# Mutating a nanobody against a cyclic nucleotide-binding domain protein

The target was a cyclic nucleotide-binding domain-containing protein from *Angelakisella massiliensis*, or possibly one domain of it.

Target sequence: MEVIRDSAVLRKWIDAFHLQDYVSEDLLKIAEVHIYSSGEYIAKEGTHTPYFYFLVHGDSISYSYTCTGRIHCESYMSGFGILGQAAALWEQPAFNDVLALTECTCIALRMELCRKQLLEDVKFLRFVTYWMAQHVRENAFRHNPLEVRTAKFILQVAQGDIFRFNLSQCADILETSYRHLLRVIKQMCTVGLLERKGNGYRILNREELTRLSQGQIHLAGEEKEDS

Starting nanobody (VHH): EVQLLESGGGLVQPGGSLRLSCAASGRTSRIFAMAWFRQAPGKERELVSEIIGDSSTTYADSVKGRFTISRDNSKNTLYLQMNSLKPEDTAVYYCNADQVRDGRSVEYWGQGTLVTVSS

Folding the sequences together gives this model.
Amino acid sequence: MEVIRDSAVLRKWIDAFHLQDYVSEDLLKIAEVHIYSSGEYIAKEGTHTPYFYFLVHGDSISYSYTCTGRIHCESYMSGFGILGQAAALWEQPAFNDVLALTECTCIALRMELCRKQLLEDVKFLRFVTYWMAQHVRENAFRHNPLEVRTAKFILQVAQGDIFRFNLSQCADILETSYRHLLRVIKQMCTVGLLERKGNGYRILNREELTRLSQGQIHLAGEEKEDS
Amino acid sequence: EVQLLESGGGLVQPGGSLRLSCAASGRTSRIFAMAWFRQAPGKERELVSEIIGDSSTTYADSVKGRFTISRDNSKNTLYLQMNSLKPEDTAVYYCNADQVRDGRSVEYWGQGTLVTVSS
């Protein structure tokens, strides 16, 4: 992890995400920029985390292990998110591992400088409460069929029309087997939603992929031949 | 070091379109912002559009709705789609990048590409 002390870098990120709208304290006084390389832990379960973070760039996964050693994905964040709302803000140890899947940039609020002020800051608390409410709603989505969840994930992480992502990590995020995920992706290619492009996939029909992500259509291979 | 090379400038009639490209080469890791600037003859260089990270975009008021900035990270290339061009858009357009190096912001500039909008 690298700490960036240049206030010009910090100011650009604060402005890009309008972070000052969520915090009454001057962020230039209480925050710094942290950069994590791909594969670094942003937090490890059971450790003290002295920062509340805004994730402003990169992909990360928050996960724990079951008693049988399987990965349980608590959340996947891409581009923007928050960390420490359940642990660092309340002086609790981290509940999960948080792993940088790509290079991640975080705006780190130093809890030793600002915890008391943040816990009394209605503007900040409204933001955190709203963000957590959206997370509760997203957890209900994990009960949808894999084809629906996969379509939504592809639409969320694609860069333009190109979906390029490690499929083993994708299977972990979607809490499915690699083999089942591959079958769903192959079905999407077969019906003309995707096409293989090098190490990734091109979205051929964004409209239909969006309808699939909303449960409005089904992939071929589900039985329904009229009797 | 990062090197920026612009292309796609030229002469176009009012109402026309151009697409500018900027290829970044060298040690391009940790580039966190890219932008297009322009400088008309006798005027100061002004920000046209900026992209920070992957998705945070801003535009000068004079180009909103006509210009679109985009970035292809797989090719380290910045684009500016310019539509509905006006004579006042005539300028040298510069690619700009901000990189984090040794805990500091380092700024890079391209050599520029000329855009002329006239009948």

Numbering runs sequentially along each chain and follows no antibody scheme. All structures and effects described here were computed, not measured.

The site centred on a target helix bearing Val9, Lys12, Trp13 and Ala16, beside the strand residues Glu2, Ile4, Ile35 and His57 and the loop residue Glu103. The starting binder met it with all three complementarity-determining regions (CDRs).

## Ser56Ala and Gly103Lys

The Ser56Ala and Gly103Lys mutant was predicted to bind more tightly than the start and became the running best. In CDR2, alanine gave up serine's hydrogen bond to the backbone of target Ala16 but still rested against that residue. In CDR3, lysine traded glycine's backbone hydrogen bond to target Glu2 for packing against Glu2 and Ile4. Binder Arg30 also stopped packing against target Glu103. The long lysine may have added useful contact, but neither mutation was tested alone.

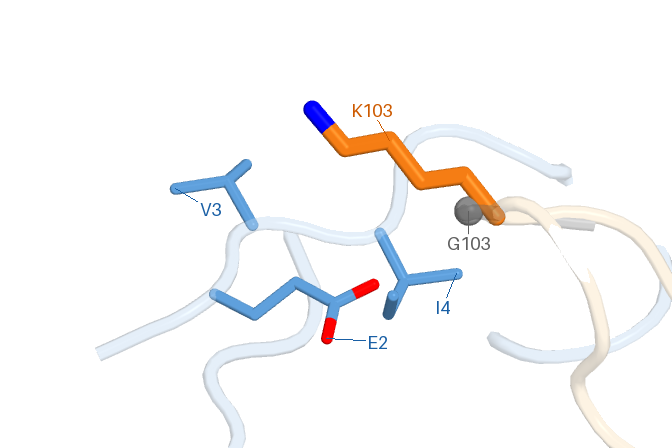
Gly103Lys, with the old side chain in gray, the new one in orange and target Glu2, Val3 and Ile4 in blue. These views use one predicted model apiece and draw its polar contacts as dashes; some don't hold up in repeat predictions, and the text doesn't count them.

## Ile52Leu

Ile52Leu was predicted to be damaging and was dropped. Leucine kept this CDR2 position against target Trp13 and Ala16 and also reached Lys12, but binder Asp54 lost its hydrogen bond to target His57. Moving the side chain's branch point may have shifted the loop.

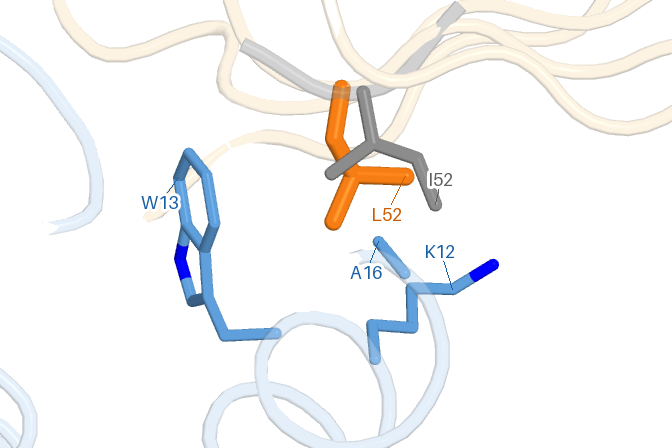
Ile52Leu beside target Lys12, Trp13 and Ala16.

## Asp98Glu

Asp98Glu was predicted to be tolerated, with no clear gain, so aspartate stayed. Either acid at this CDR3 position formed a salt bridge with target Lys12, suggesting that the charge pairing could absorb an extra methylene group.

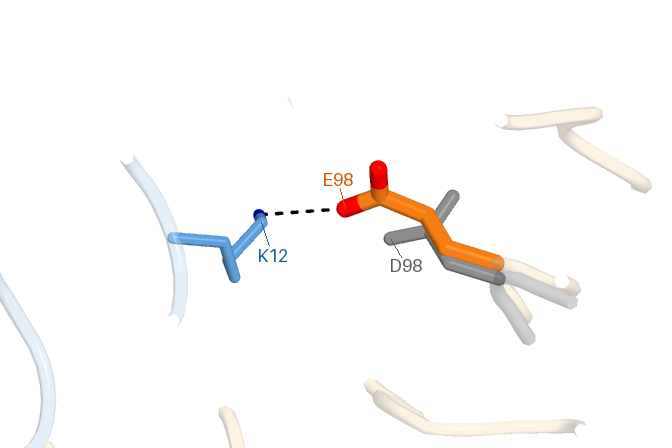
Asp98Glu next to target Lys12.

## Arg30Lys

With Arg30Lys, the nanobody was predicted to bind far more weakly, and the running best stood. The CDR1 arginine had formed salt bridges with target Glu2 and Glu103 while lying against Ile35. The mutant could not be placed reliably. Lysine keeps the charge, but its small amino group may be unable to span two acids as arginine's broad guanidinium can.

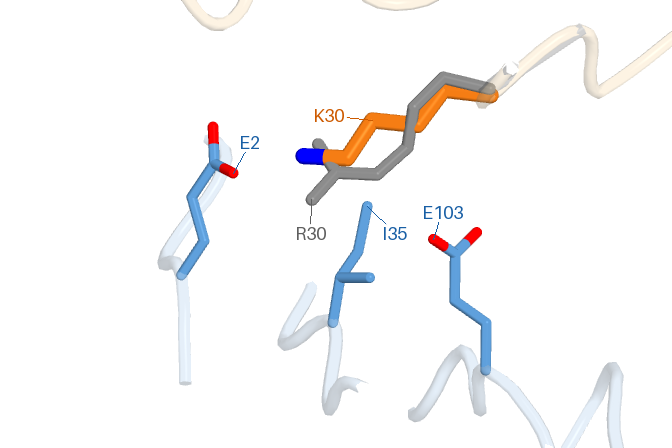
Arg30Lys laid onto the earlier design's pose, with target Glu2, Ile35 and Glu103.

## Val100Ile

Val100Ile was predicted to be advantageous and joined the running best. In CDR3, valine had touched target Ile4 and Val9, whereas isoleucine packed against Val9 alone. The extra carbon may have fitted this hydrophobic patch better, though the contacts do not explain the gain.

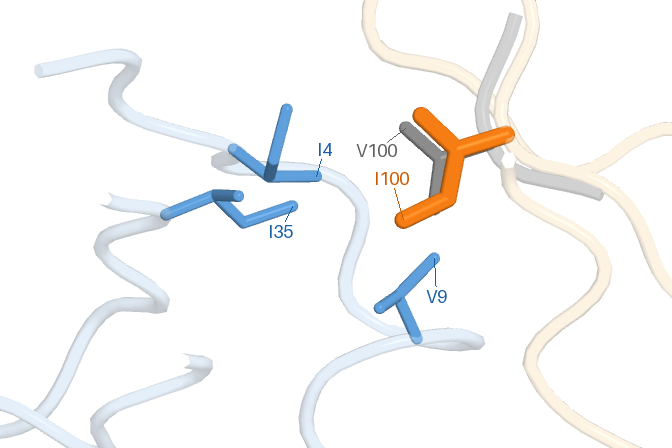
Val100Ile among target Ile4, Val9 and Ile35.

## Ile52Val and Lys103Thr

Weaker binding was predicted for Ile52Val with Lys103Thr, and the pair was set aside. Valine preserved the contacts that isoleucine by then made with target Lys12, Trp13 and Ala16. Threonine left target Glu2 and Ile4 to lie against Arg5, forming backbone hydrogen bonds with Arg5 and Asp6, and binder Ser105 gained a hydrogen bond to target Asp6. These bonds may not have repaid the loss of lysine's packing, but the two mutations' effects could not be separated.

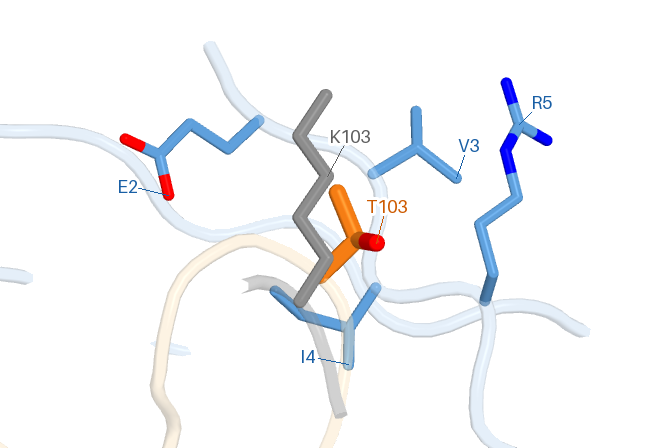
Lys103Thr along target Glu2, Val3, Ile4 and Arg5.

## Ala33Phe

Ala33Phe was predicted to be severely damaging and was discarded. The CDR1 alanine had only grazed target Lys12, and the mutant had no dependable binding geometry. There was probably too little room for an aromatic ring so near the helix.

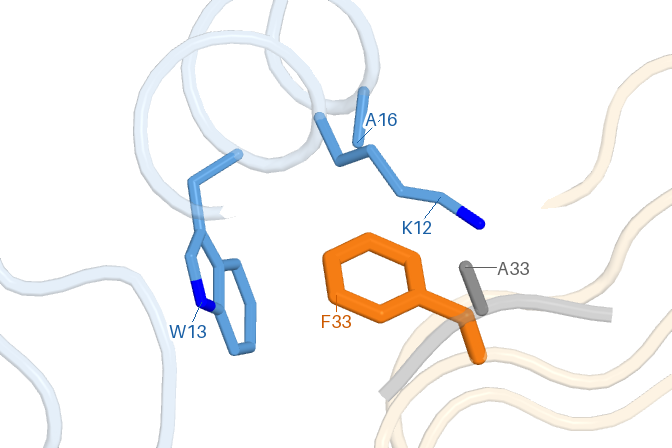
Ala33Phe with target Lys12, Trp13 and Ala16.

## Ile100Met

The Ile100Met mutant was predicted to bind much more weakly, so isoleucine remained. Methionine kept the contact with target Val9 and extended to Ile35. Binder Lys103, however, exchanged its packing against target Glu2 and Ile4 for a backbone hydrogen bond with Arg5, while binder Ser105 gained a hydrogen bond to target Asp6. The longer, unbranched side chain may have pushed CDR3 into a poorer arrangement.

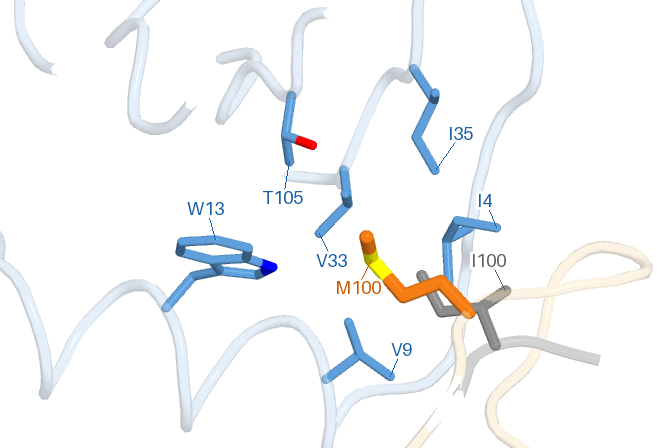
Ile100Met amid target Ile4, Val9, Trp13, Val33, Ile35 and Thr105.

## Ile52Val and Asp54Asn

Together, Ile52Val and Asp54Asn were predicted to be advantageous, and both were carried forward. Valine again covered target Lys12, Trp13 and Ala16. Asparagine lacked aspartate's hydrogen bond to target His57 and merely brushed His57 and Gln159, and binder Ser105 lost its backbone hydrogen bond to target Asp6. These contacts leave the gain unexplained, although removing a charge may have made CDR2 cheaper to desolvate. Ile52Val had now appeared in both a losing and a winning pair, so its own effect stayed uncertain.

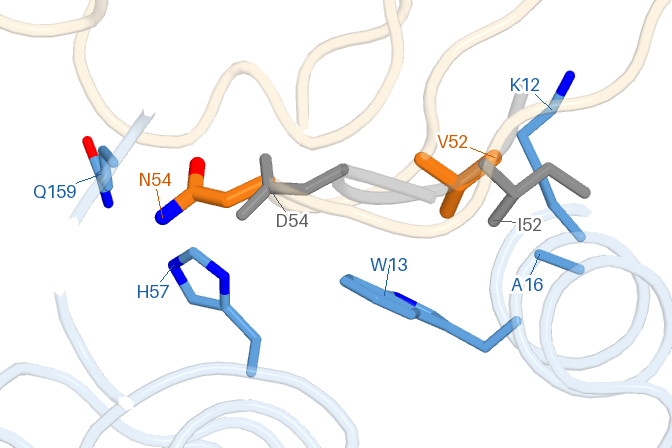
Ile52Val and Asp54Asn with target Lys12, Trp13, Ala16, His57 and Gln159.

## Glu50Gly and Asp98Thr

Combining Glu50Gly with Asp98Thr was predicted to be highly damaging, and neither was kept. Both acids, one in CDR2 and one in CDR3, had formed salt bridges with target Lys12. Without them the nanobody sat differently, with glycine making no consistent contact and threonine just reaching target Ile71. The acid pair probably helped anchor the original orientation.

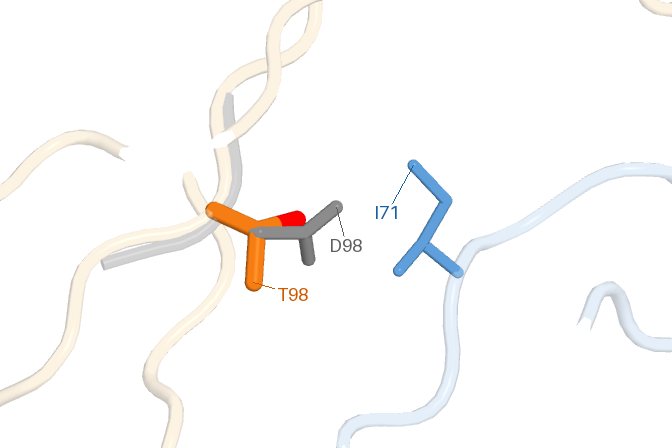
Asp98Thr near target Ile71, with the old binder laid onto the new pose.

## Glu50Leu and Ser105Ala

Far weaker binding was predicted for Glu50Leu with Ser105Ala, leaving the running best unchanged. No trustworthy complex emerged. Leucine could not replace glutamate's salt bridge to target Lys12, whereas the CDR3 serine had only skimmed target Asp6, Ala8 and Val9. Losing the acid was thus the likelier cause, though it was never isolated.

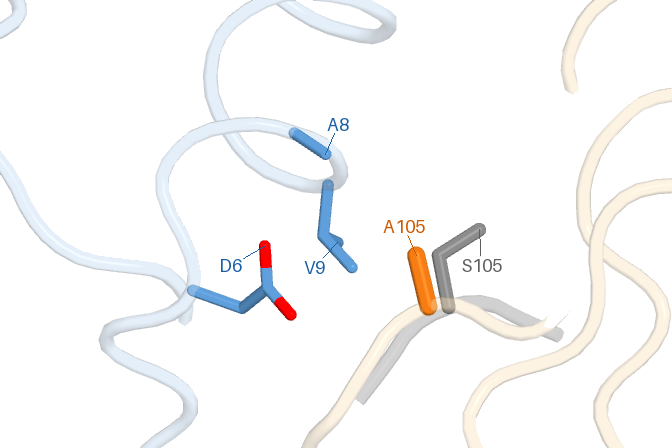
Ser105Ala beside target Asp6, Ala8 and Val9.

## Phe32Met and Val52Met

The mutant carrying Phe32Met and Val52Met was predicted to bind more weakly and was not retained. In CDR1, Met32 still met target Val9, Lys12 and Trp13, and binder Met52 still met target Lys12, Trp13 and Ala16. Binder Asp98 even added packing against target Lys12, so the contacts do not account for the decline. Flexible methionines may have cost more to hold in place.

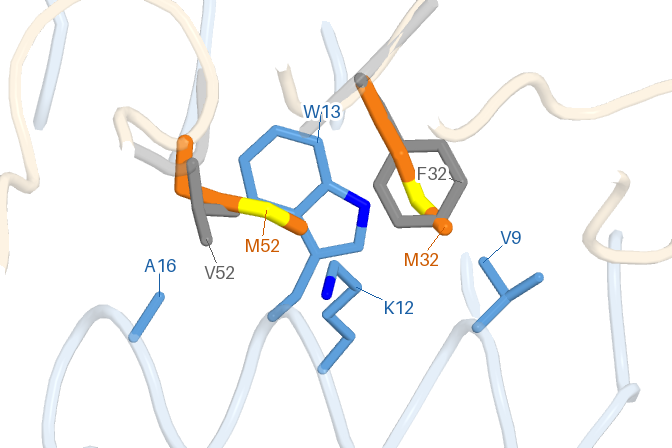
Phe32Met and Val52Met with target Val9, Lys12, Trp13 and Ala16.

## Phe32Ser

Phe32Ser was predicted to be damaging, so phenylalanine stayed. Serine kept the contact with target Trp13 but lost Val9 and Lys12, and binder Val52 also lost its packing against that lysine. Binder Arg30 swapped its salt bridge to target Glu103 for a backbone hydrogen bond and packed against Glu2, while binder Asn54 gained a hydrogen bond to target His57. These adjustments apparently could not replace the ring's hydrophobic surface.

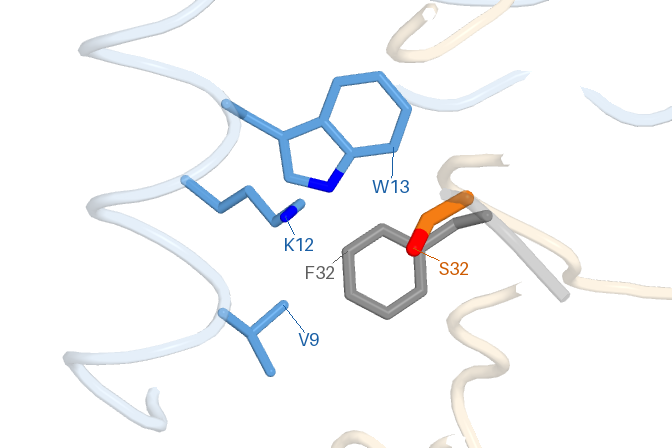
Phe32Ser facing target Val9, Lys12 and Trp13.

## Phe32Ile and Gly53Arg

With Phe32Ile and Gly53Arg, the nanobody was predicted to bind far more weakly, and both mutations were rejected. Phenylalanine had covered target Val9, Lys12 and Trp13, and the CDR2 glycine had lightly touched target Trp13 and His57. The mutant's position was too uncertain to assign contacts. Loss of the ring, crowding by arginine, or both could have been responsible.

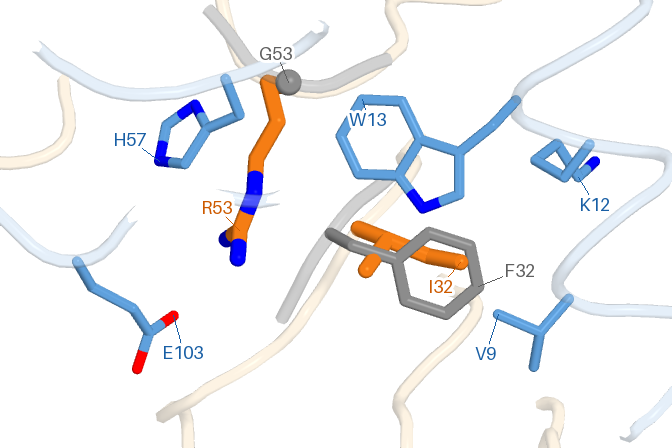
Phe32Ile and Gly53Arg with target Val9, Lys12, Trp13, His57 and Glu103.

## The final design and what the target wants

Best design overall: EVQLLESGGGLVQPGGSLRLSCAASGRTSRIFAMAWFRQAPGKERELVSEIVGNSATTYADSVKGRFTISRDNSKNTLYLQMNSLKPEDTAVYYCNADQIRDKRSVEYWGQGTLVTVSS

It carried Ile52Val, Asp54Asn, Ser56Ala, Val100Ile and Gly103Lys. It was predicted to bind far more tightly than the start, with moderate confidence in the modelled interface.

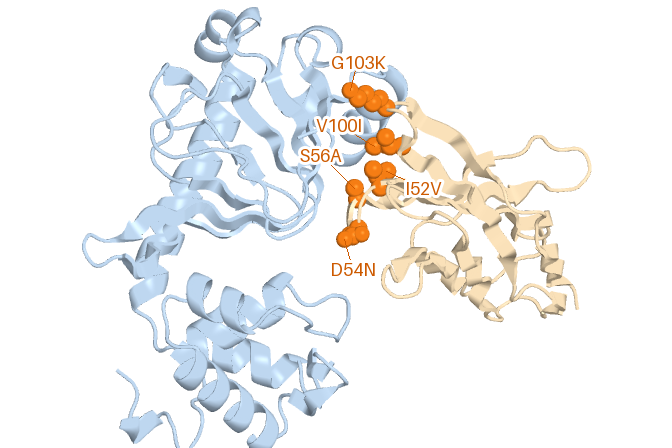
The final complex, with the target in pale blue, the binder in pale orange and the side chains that differ from the start as orange spheres.

The predictions favored a hydrophobic core flanked by matched charges. On the binder, that meant Glu50 and either acid at 98 to meet target Lys12, and arginine at 30 to span target Glu2 and Glu103. Against the target helix, they favored phenylalanine at 32, a beta-branched residue at 52 and isoleucine at 100. Binder Asn54, Ala56 and Lys103 suited the edges, though each was gained only as part of a pair.

They argued against removing the binder's acids, putting lysine at 30, adding a bulky ring at 33 or using methionine in the core. Keeping glycine at 53 was the cautious choice. Extra hydrogen bonds at the rim were no reliable sign of tighter predicted binding.